Mutating a nanobody against a Rho guanine nucleotide exchange factor 19-like protein

The target, from Percomorphaceae and possibly one domain of the full protein: MFFLTLRKIVLECDQKVEKMKRLEELIRLETLMDFDDIKLVPLVKSTRFLVLHGPLDTVVTYGSKLSTVRIYLHLFNDLLIISSKKYERFAVLDYAVFPEHVTVLANKVLGLPVDSFLLNLSQSQIGPPTAIILIASKSFEKEVWIKALSNK

The starting nanobody: QVQLQESGGGLVQAGGSLRLSCATSTHPIFIKRSAWFRQAPGKEREFVAVLRRAGGATDYANSVKNRFTISRDNAKNTVYLQMNSLKPEDTAVYYCAASEKPGEVGRPSDYENWGQGTQVTVSS

This is the structural model for those sequences.
Amino acid sequence: MFFLTLRKIVLECDQKVEKMKRLEELIRLETLMDFDDIKLVPLVKSTRFLVLHGPLDTVVTYGSKLSTVRIYLHLFNDLLIISSKKYERFAVLDYAVFPEHVTVLANKVLGLPVDSFLLNLSQSQIGPPTAIILIASKSFEKEVWIKALSNK
Amino acid sequence: QVQLQESGGGLVQAGGSLRLSCATSTHPIFIKRSAWFRQAPGKEREFVAVLRRAGGATDYANSVKNRFTISRDNAKNTVYLQMNSLKPEDTAVYYCAASEKPGEVGRPSDYENWGQGTQVTVSS
């Protein structure tokens, strides 16, 4: 009887500690993000947590020339943020409500020699739907991202 | 360095229409302001139109309001200027400009990237 009551209290404390860690992470990230010309979105929310984050490259074509530019993604359970990383700060380029407005359109892009996939933001902060070709450095990173971005 | 290339200029009769294109060397997600300027012979470059990244907000010089429309096609990395009801006083070299920085929009000094220009000539 006493041990069952104590176990219940310990489980409740563990849940509160995890929630506090998530909130502290959101507060820290919010201080590192610059929403220059993009409408500020408050990150600190009790129901929000970070799912996956990391650098990727996007593809830019100009005439017949193909080049890549480094970007950084933060995927939350309810939000995707696309940024440019400078030192320890993130200049926000766009964001969209996840999963409602984020779709993986293709698991590979024909004609690209690396691990690429096609992401669509159907309602983003820069206006009309935006398709972005993303390149992971290794195939296992691509599969991790596609799984996370395709999960409801 | 963002590269810009205009196309679509030419000779057109008054009352006619033209669409200018500005191909850009980077994804629209990186461009905070895209603008068109024009320069008639013997005059300073003057503001025509701007498209802001955030929300796709637009603004126009009074002389071209309701006749010109700036837009972009993100899939083609191209900014357009649709020019309708053209007048002889619209004759100029039209320049595409872009900035990766926030700021004011109406002066040439507000932009760090420029195209080479395309000639638009409106005959009466």

The site is a largely hydrophobic strand surface, including target Val60, Tyr62, Val69, Ile71 and Leu93, bordered by one loop carrying Asp36 and Asp37 and another carrying Gln125 and Ile126. The nanobody initially meets it mainly through CDR1 and CDR2, with some framework and CDR3 contact. Numbering runs sequentially along each chain, without an antibody scheme.

Every structure and outcome here is a computed prediction that no experiment has checked. Each trial mutates the nanobody and is compared with the incumbent, the best design so far.

Trial 1. What does p.Arg53Phe do in CDR2? Result: It is expected to make little difference, and the incumbent stays. Arg53 forms a salt bridge with target Asp37 and lies against target Ile38 and Ile126, whereas phenylalanine only grazes target Gln125 and Ile126. Binder Lys32 also loses its hold on the acidic loop. New packing, of binder Phe30 on target Val60 and binder Ala54 on target Ile38, may compensate.

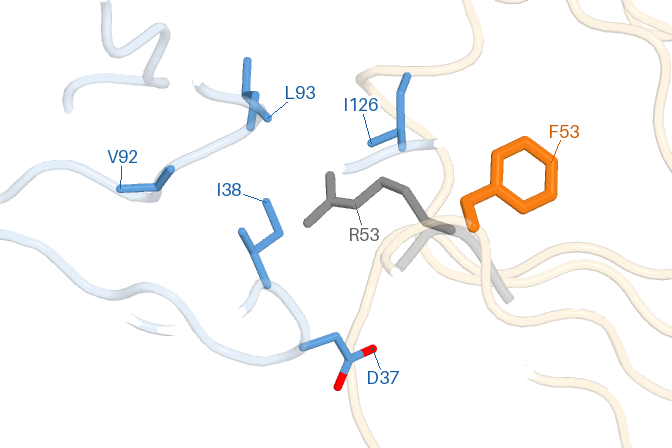
The p.Arg53Phe site near target Asp37, Ile38 and Ile126, with the old side chain gray, the new one orange and target residues blue. Only one of the repeated predictions is pictured each time, with dashes for its possible hydrogen bonds; the discussion ignores those that don't recur across predictions.

Trial 2. How does CDR1 respond to p.Ile29Arg, p.Phe30Tyr and p.Lys32Glu? Result: The set is expected to hurt greatly, leaving no reliable docked structure. Ile29 and Phe30 sit on the hydrophobic patch around target Leu93, and Lys32 pairs with target Asp36. Burying polar groups and placing an acid beside acids are both plausible costs, but they cannot be separated here.

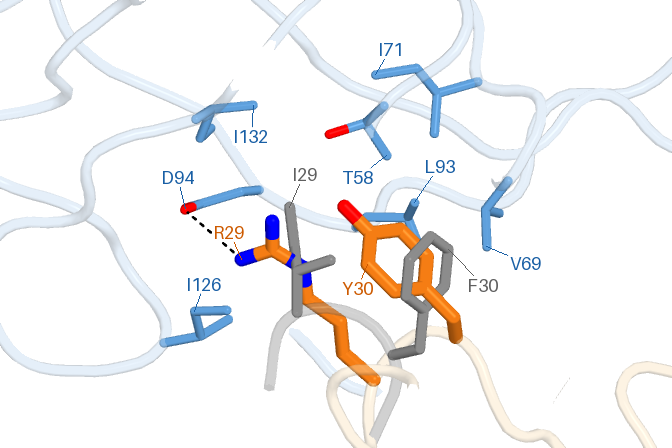
The p.Phe30Tyr and p.Ile29Arg sites with target Val69, Ile71, Leu93 and Asp94.

Trial 3. What follows from p.His27Phe, p.Arg53Lys and p.Ala54Asp? Result: Together they are expected to hurt badly, and the binder's placement becomes uncertain. Phenylalanine cannot reproduce the hydrogen bond from His27 to the backbone of target Ala131. Lysine keeps Arg53's charge with less reach, while Asp54 brings negative charge near target Asp37. Any of these could contribute.

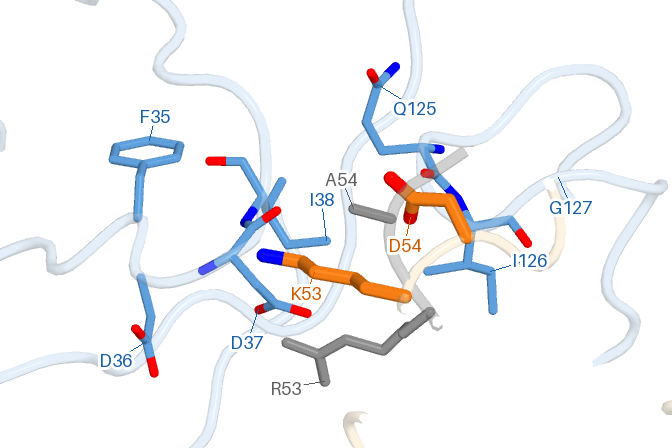
The p.Arg53Lys and p.Ala54Asp variant laid onto the earlier design's pose, near target Asp36, Asp37 and Ile126.

Trial 4. What if CDR2 takes p.Arg53Val, p.Gly55Ser and p.Gly56Ser? Result: This is expected to hurt severely, with no dependable pose. Valine cannot make Arg53's salt bridge. Gly55 shares a backbone hydrogen bond with target Gln125, and Gly56 brushes target Ile126. Glycine permits backbone angles that serine disfavors, so the loop's shape may also suffer.

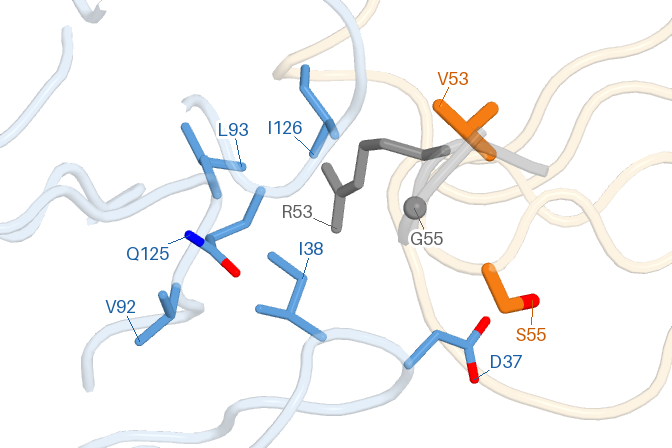
The p.Arg53Val and p.Gly55Ser sites with target Asp37, Gln125 and Ile126.

Trial 5. How does p.Arg53Trp fare alone? Result: It is expected to hurt greatly, and no convincing complex emerges. Losing the salt bridge to target Asp37 cannot be the whole explanation, since phenylalanine loses it too. The larger indole may fit poorly between target Ile38 and Ile126.

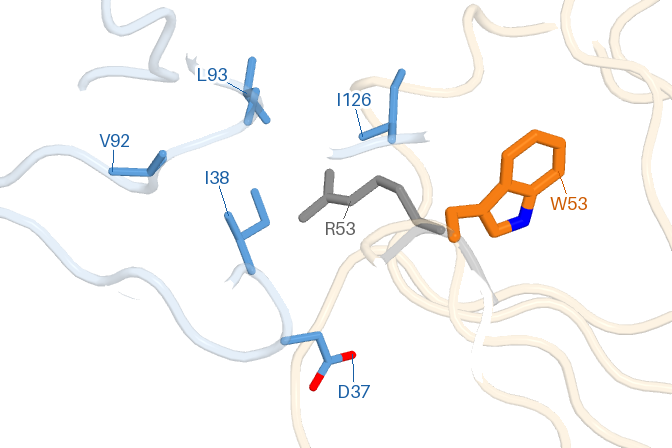
The p.Arg53Trp site with target Asp37, Ile38 and Ile126.

Trial 6. What about p.His27Tyr in CDR1? Result: The swap is expected to hurt badly, leaving the docking unresolved. Tyrosine can donate a hydrogen bond, but from farther out than histidine, so it may miss the backbone of target Ala131 or crowd its surroundings.

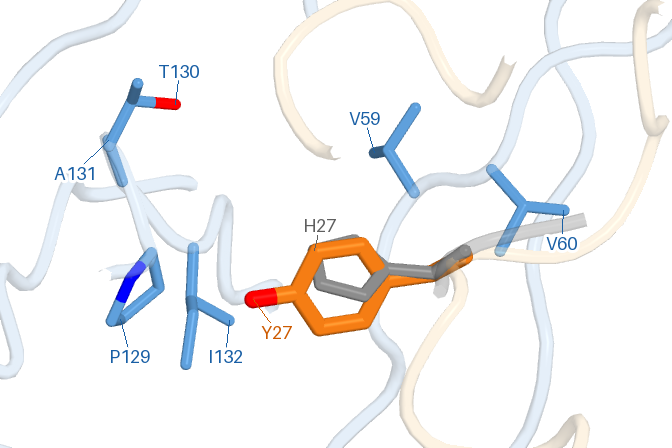
The p.His27Tyr site with target Val60, Thr130 and Ala131.

Trial 7. What comes of p.Ile29Met, p.Phe30Tyr and p.Arg53Pro? Result: The combination is expected to hurt severely and yields no trustworthy pose. Methionine replaces a branched side chain on target Ile82 and Leu93 with a flexible one, tyrosine adds a hydroxyl near target Val69 and Ile71, and proline removes a charge while constraining CDR2. The blame cannot be apportioned.

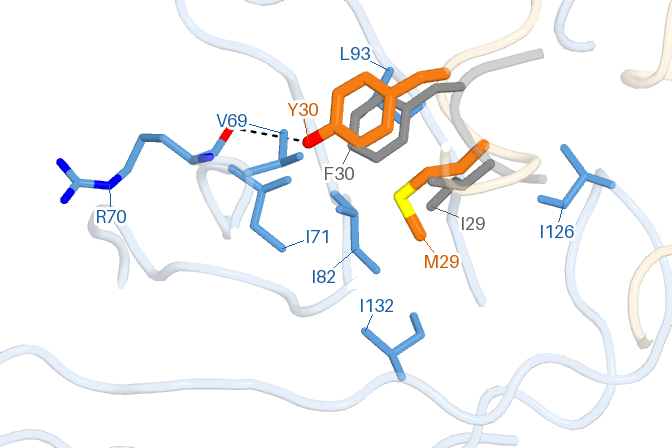
The p.Phe30Tyr and p.Ile29Met sites with target Val69, Ile71, Ile82 and Leu93.

Trial 8. What is the effect of p.Ala54Leu in CDR2? Result: It is expected to hurt greatly, and the binder finds no clear position. Ala54 makes only glancing contact with target Asp37 and Gln125. This polar spot may offer leucine neither room nor a hydrophobic partner.

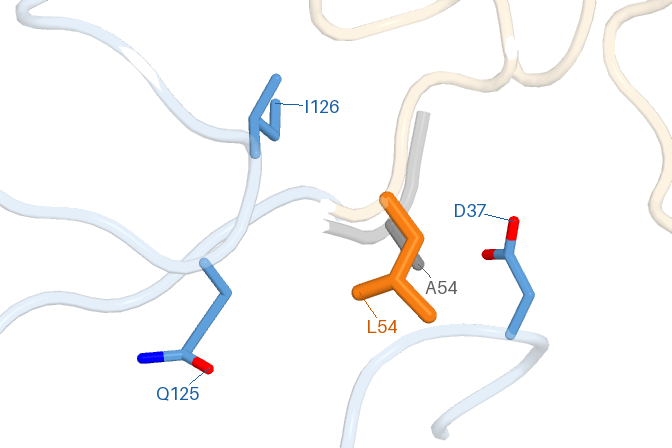
The p.Ala54Leu site with target Asp37, Gln125 and Ile126.

Trial 9. Does moving a branch point, p.Ile29Leu, matter? Result: It is expected to help, and this design becomes the incumbent. Leucine keeps contact with target Leu93 and Asp94 but gives up target Ile82 and Ile126. Meanwhile binder His27 settles on target Val60, and framework Asn74 gains a hydrogen bond to target Thr130. The benefit may therefore come from how the whole binder seats itself.

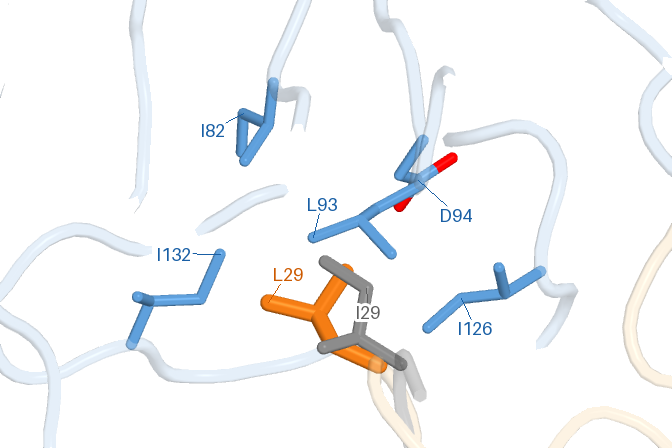
The p.Ile29Leu site with target Ile82, Leu93, Asp94 and Ile126.

Trial 10. With Leu29 in place, what do p.His27Trp, p.Leu29Met and p.Ala54Phe bring? Result: They are expected to hurt badly, with no credible docking. His27 now rests on target Val60, Leu29 on target Leu93 and Asp94, and Ala54 on target Asp37. Crowding by the large rings is plausible, although methionine may contribute too.

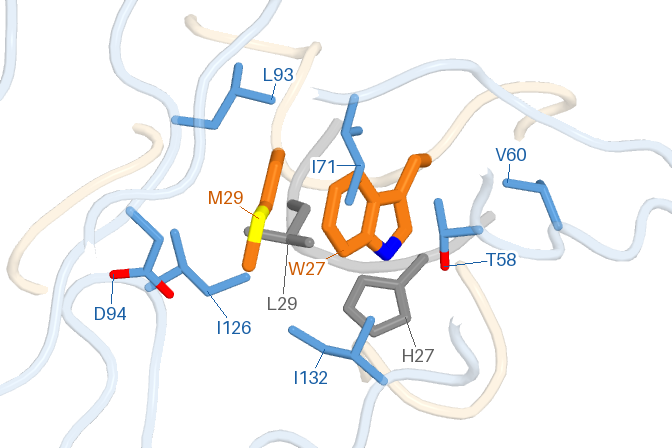
The p.His27Trp and p.Leu29Met sites with target Val60, Leu93 and Asp94.

Trial 11. What does p.Lys32Arg do at the acidic loop? Result: It is expected to hurt, so the incumbent keeps lysine. In the incumbent Lys32 simply lies against target Asp37, while arginine forms salt bridges with target Asp36 and Asp37. These apparently favorable contacts do not explain the outcome.

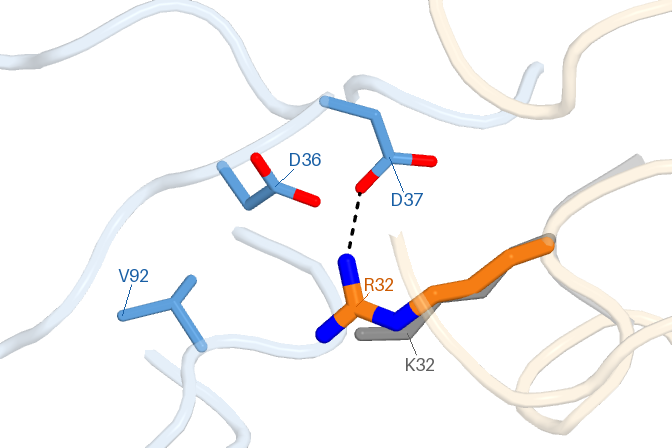
The p.Lys32Arg site with target Asp36, Asp37 and Val92.

Trial 12. How do p.Leu29Met, p.Arg53Tyr and p.Gly55Arg work together? Result: They are expected to hurt severely, and the complex is left poorly defined. The mutations alter the packing on target Leu93, remove the charge facing target Asp37, and add a long side chain where the backbone meets target Gln125. No single cause is isolated.

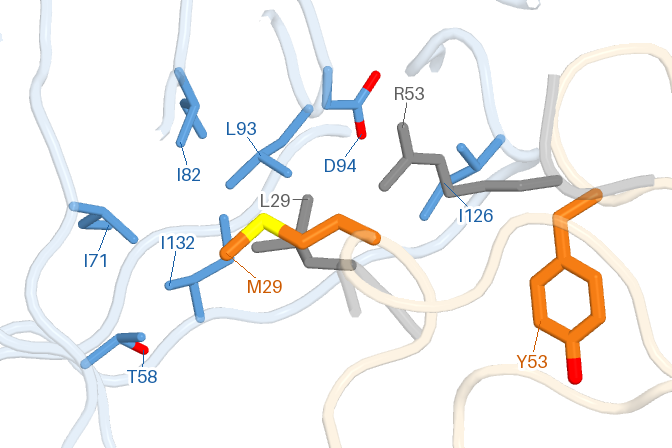
The p.Leu29Met and p.Arg53Tyr sites with target Leu93, Asp94 and Ile126.

Trial 13. What happens with p.Pro28Phe, p.Phe30Leu and p.Gly55Asp? Result: The net effect is expected to be about neutral, and the incumbent stands. Pro28 has no stable contact, but Phe28 reaches target Ile126 and Thr130. Leu30 retains target Val69 and Leu93 while losing Ile71, and Asp55 forfeits the hydrogen bond to target Gln125. Binder Arg53 gains a hydrogen bond to the backbone of target Leu93, and framework Asn77 replaces binder His27 against target Val60. Gains and losses may cancel.

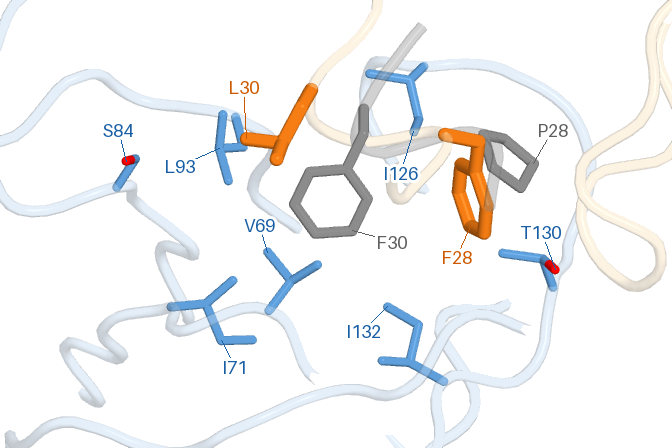
The p.Phe30Leu and p.Pro28Phe sites with target Val69, Ile71, Leu93, Ile126 and Thr130.

Trial 14. And p.Leu29Met, p.Phe30Leu and p.Arg53Ser? Result: This set is expected to hurt greatly, producing no reliable pose. Residues 29, 30 and 53 all touch target Leu93 in the incumbent, and serine cannot replace arginine's salt bridge with target Asp37. Leu30 is tolerated in trial 13, so suspicion falls more on the other mutations or on the combination.

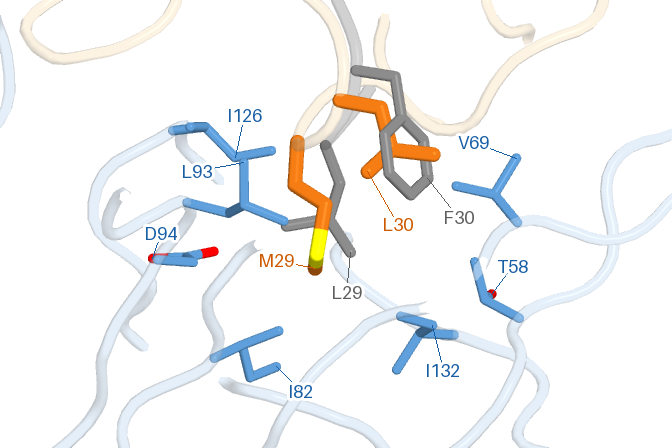
The p.Phe30Leu and p.Leu29Met sites with target Val69, Leu93 and Asp94.

Trial 15. What do p.Pro28Phe, p.Lys32Arg and p.Gly106Thr do as a group? Result: They are expected to help, and all pass into the new incumbent. Phe28 again covers target Ile126 and Thr130. Arg32 lies along target Asp36 and Asp37, forming a salt bridge with Asp36. CDR3 residue 106 has no lasting target contact before or after. Framework Asn77 gains target Val60, while binder Arg53 loses target Ile38. Because Arg32 alone is unfavorable, the new aromatic packing is a tempting explanation, but no trial isolates it.

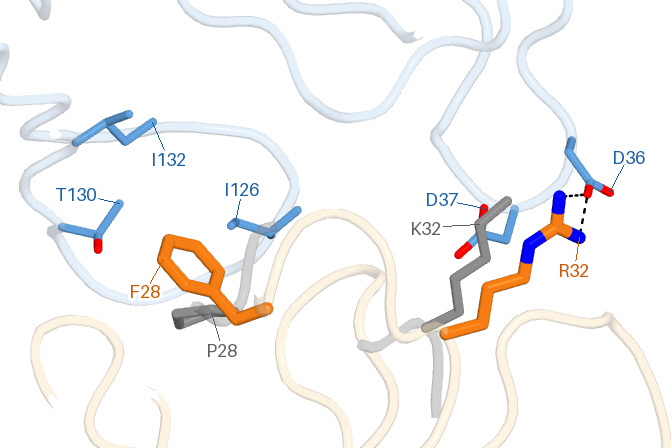
The p.Lys32Arg and p.Pro28Phe sites with target Asp36, Asp37, Ile126 and Thr130.

Trial 16. Where do p.Leu29Phe, p.Arg32Lys and p.Gly56Leu lead? Result: They are expected to hurt badly, and the docking becomes doubtful. Phenylalanine adds bulk against target Leu93, as leucine does where Gly56 skims target Ile126 and Gly127. Lysine replaces the arginine paired with target Asp36, but it serves in earlier incumbents, making crowding the likelier cause.

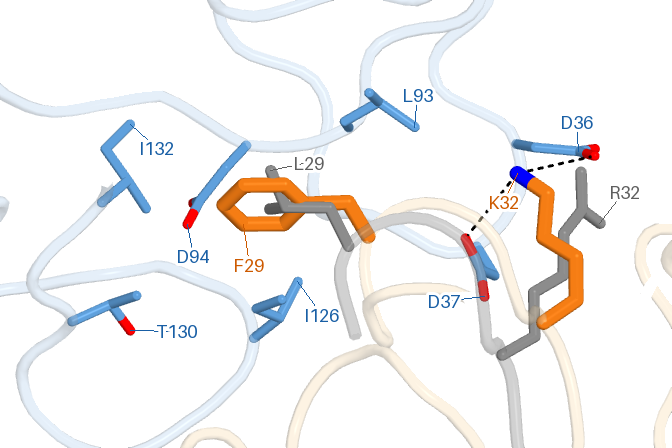
The p.Leu29Phe and p.Arg32Lys sites with target Asp36, Asp37 and Leu93.

Trial 17. What does p.Arg53Asn do in this background? Result: It is expected to hurt greatly, and the incumbent remains. Asparagine still touches target Ile126 but loses the salt bridge to target Asp37. Binder Arg32 trades its packing on the acidic loop for a hydrogen bond to the backbone of target Val92, and framework Asn74 loses its bond to target Thr130. Binder Ala54 and Pro102 meet target Asp37, apparently without compensating. Given the tolerance of phenylalanine in trial 1, lost bulk may matter alongside lost charge.

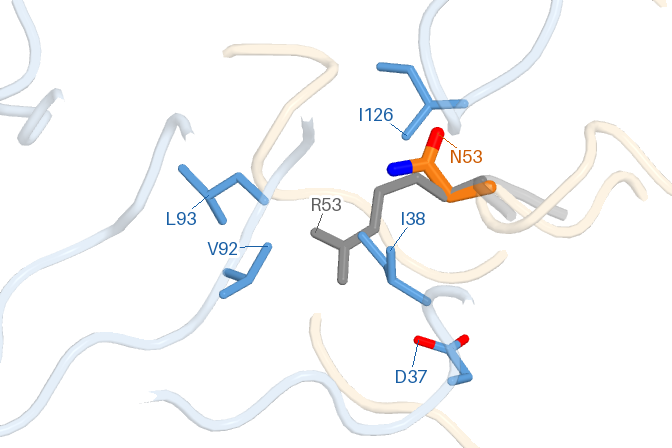
The p.Arg53Asn site with target Asp37, Val92 and Ile126.

The best design overall comes from trial 15 and carries p.Pro28Phe, p.Ile29Leu, p.Lys32Arg and p.Gly106Thr. It is predicted to be far better than the start, with a confidently modelled interface.

Its sequence: QVQLQESGGGLVQAGGSLRLSCATSTHFLFIRRSAWFRQAPGKEREFVAVLRRAGGATDYANSVKNRFTISRDNAKNTVYLQMNSLKPEDTAVYYCAASEKPGEVTRPSDYENWGQGTQVTVSS

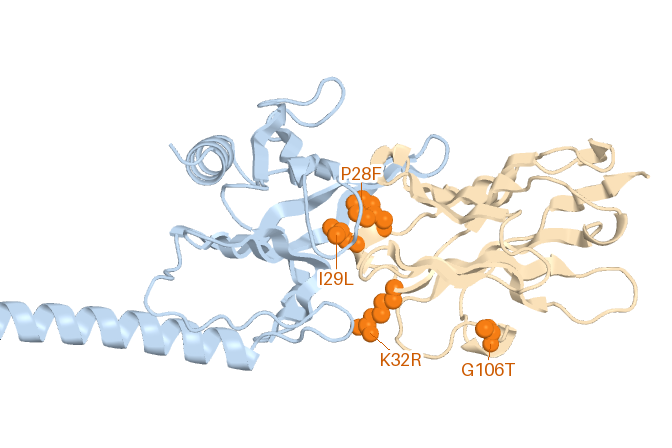
The whole final complex, with the target pale blue, the binder pale orange and side chains that differ from the start as orange spheres.

What, then, does this target want? The predictions favor a hydrophobic CDR1 core: Leu29 on target Leu93, Phe30 against target Val69, Ile71, Ser84 and Leu93, and Phe28 over target Ile126 and Thr130. Only Leu29 has its benefit shown in isolation. Beside them, His27 rests on target Thr58 and Val60.

At the acidic loop they favor long, positive side chains, with Arg53 facing target Asp37 and a basic residue 32 near target Asp36. Arginine at 32 comes out ahead only alongside other mutations. Residues 54 to 56 are best left small, keeping Gly55's backbone bond to target Gln125. The framework is worth preserving too: Gln3, Gln5, Ala23 and Ser25 meet target Tyr62, Asn77 touches target Val60, and Arg72 and Asn74 hydrogen bond to the target's Ile126 backbone and Thr130, respectively.

The predictions argue against tyrosine at binder position 27, leucine at 54, and tryptophan or asparagine at 53. Methionine at 29 and tyrosine at 30 are also suspect, though they appear only in combinations. An added salt bridge alone does not guarantee stronger predicted binding.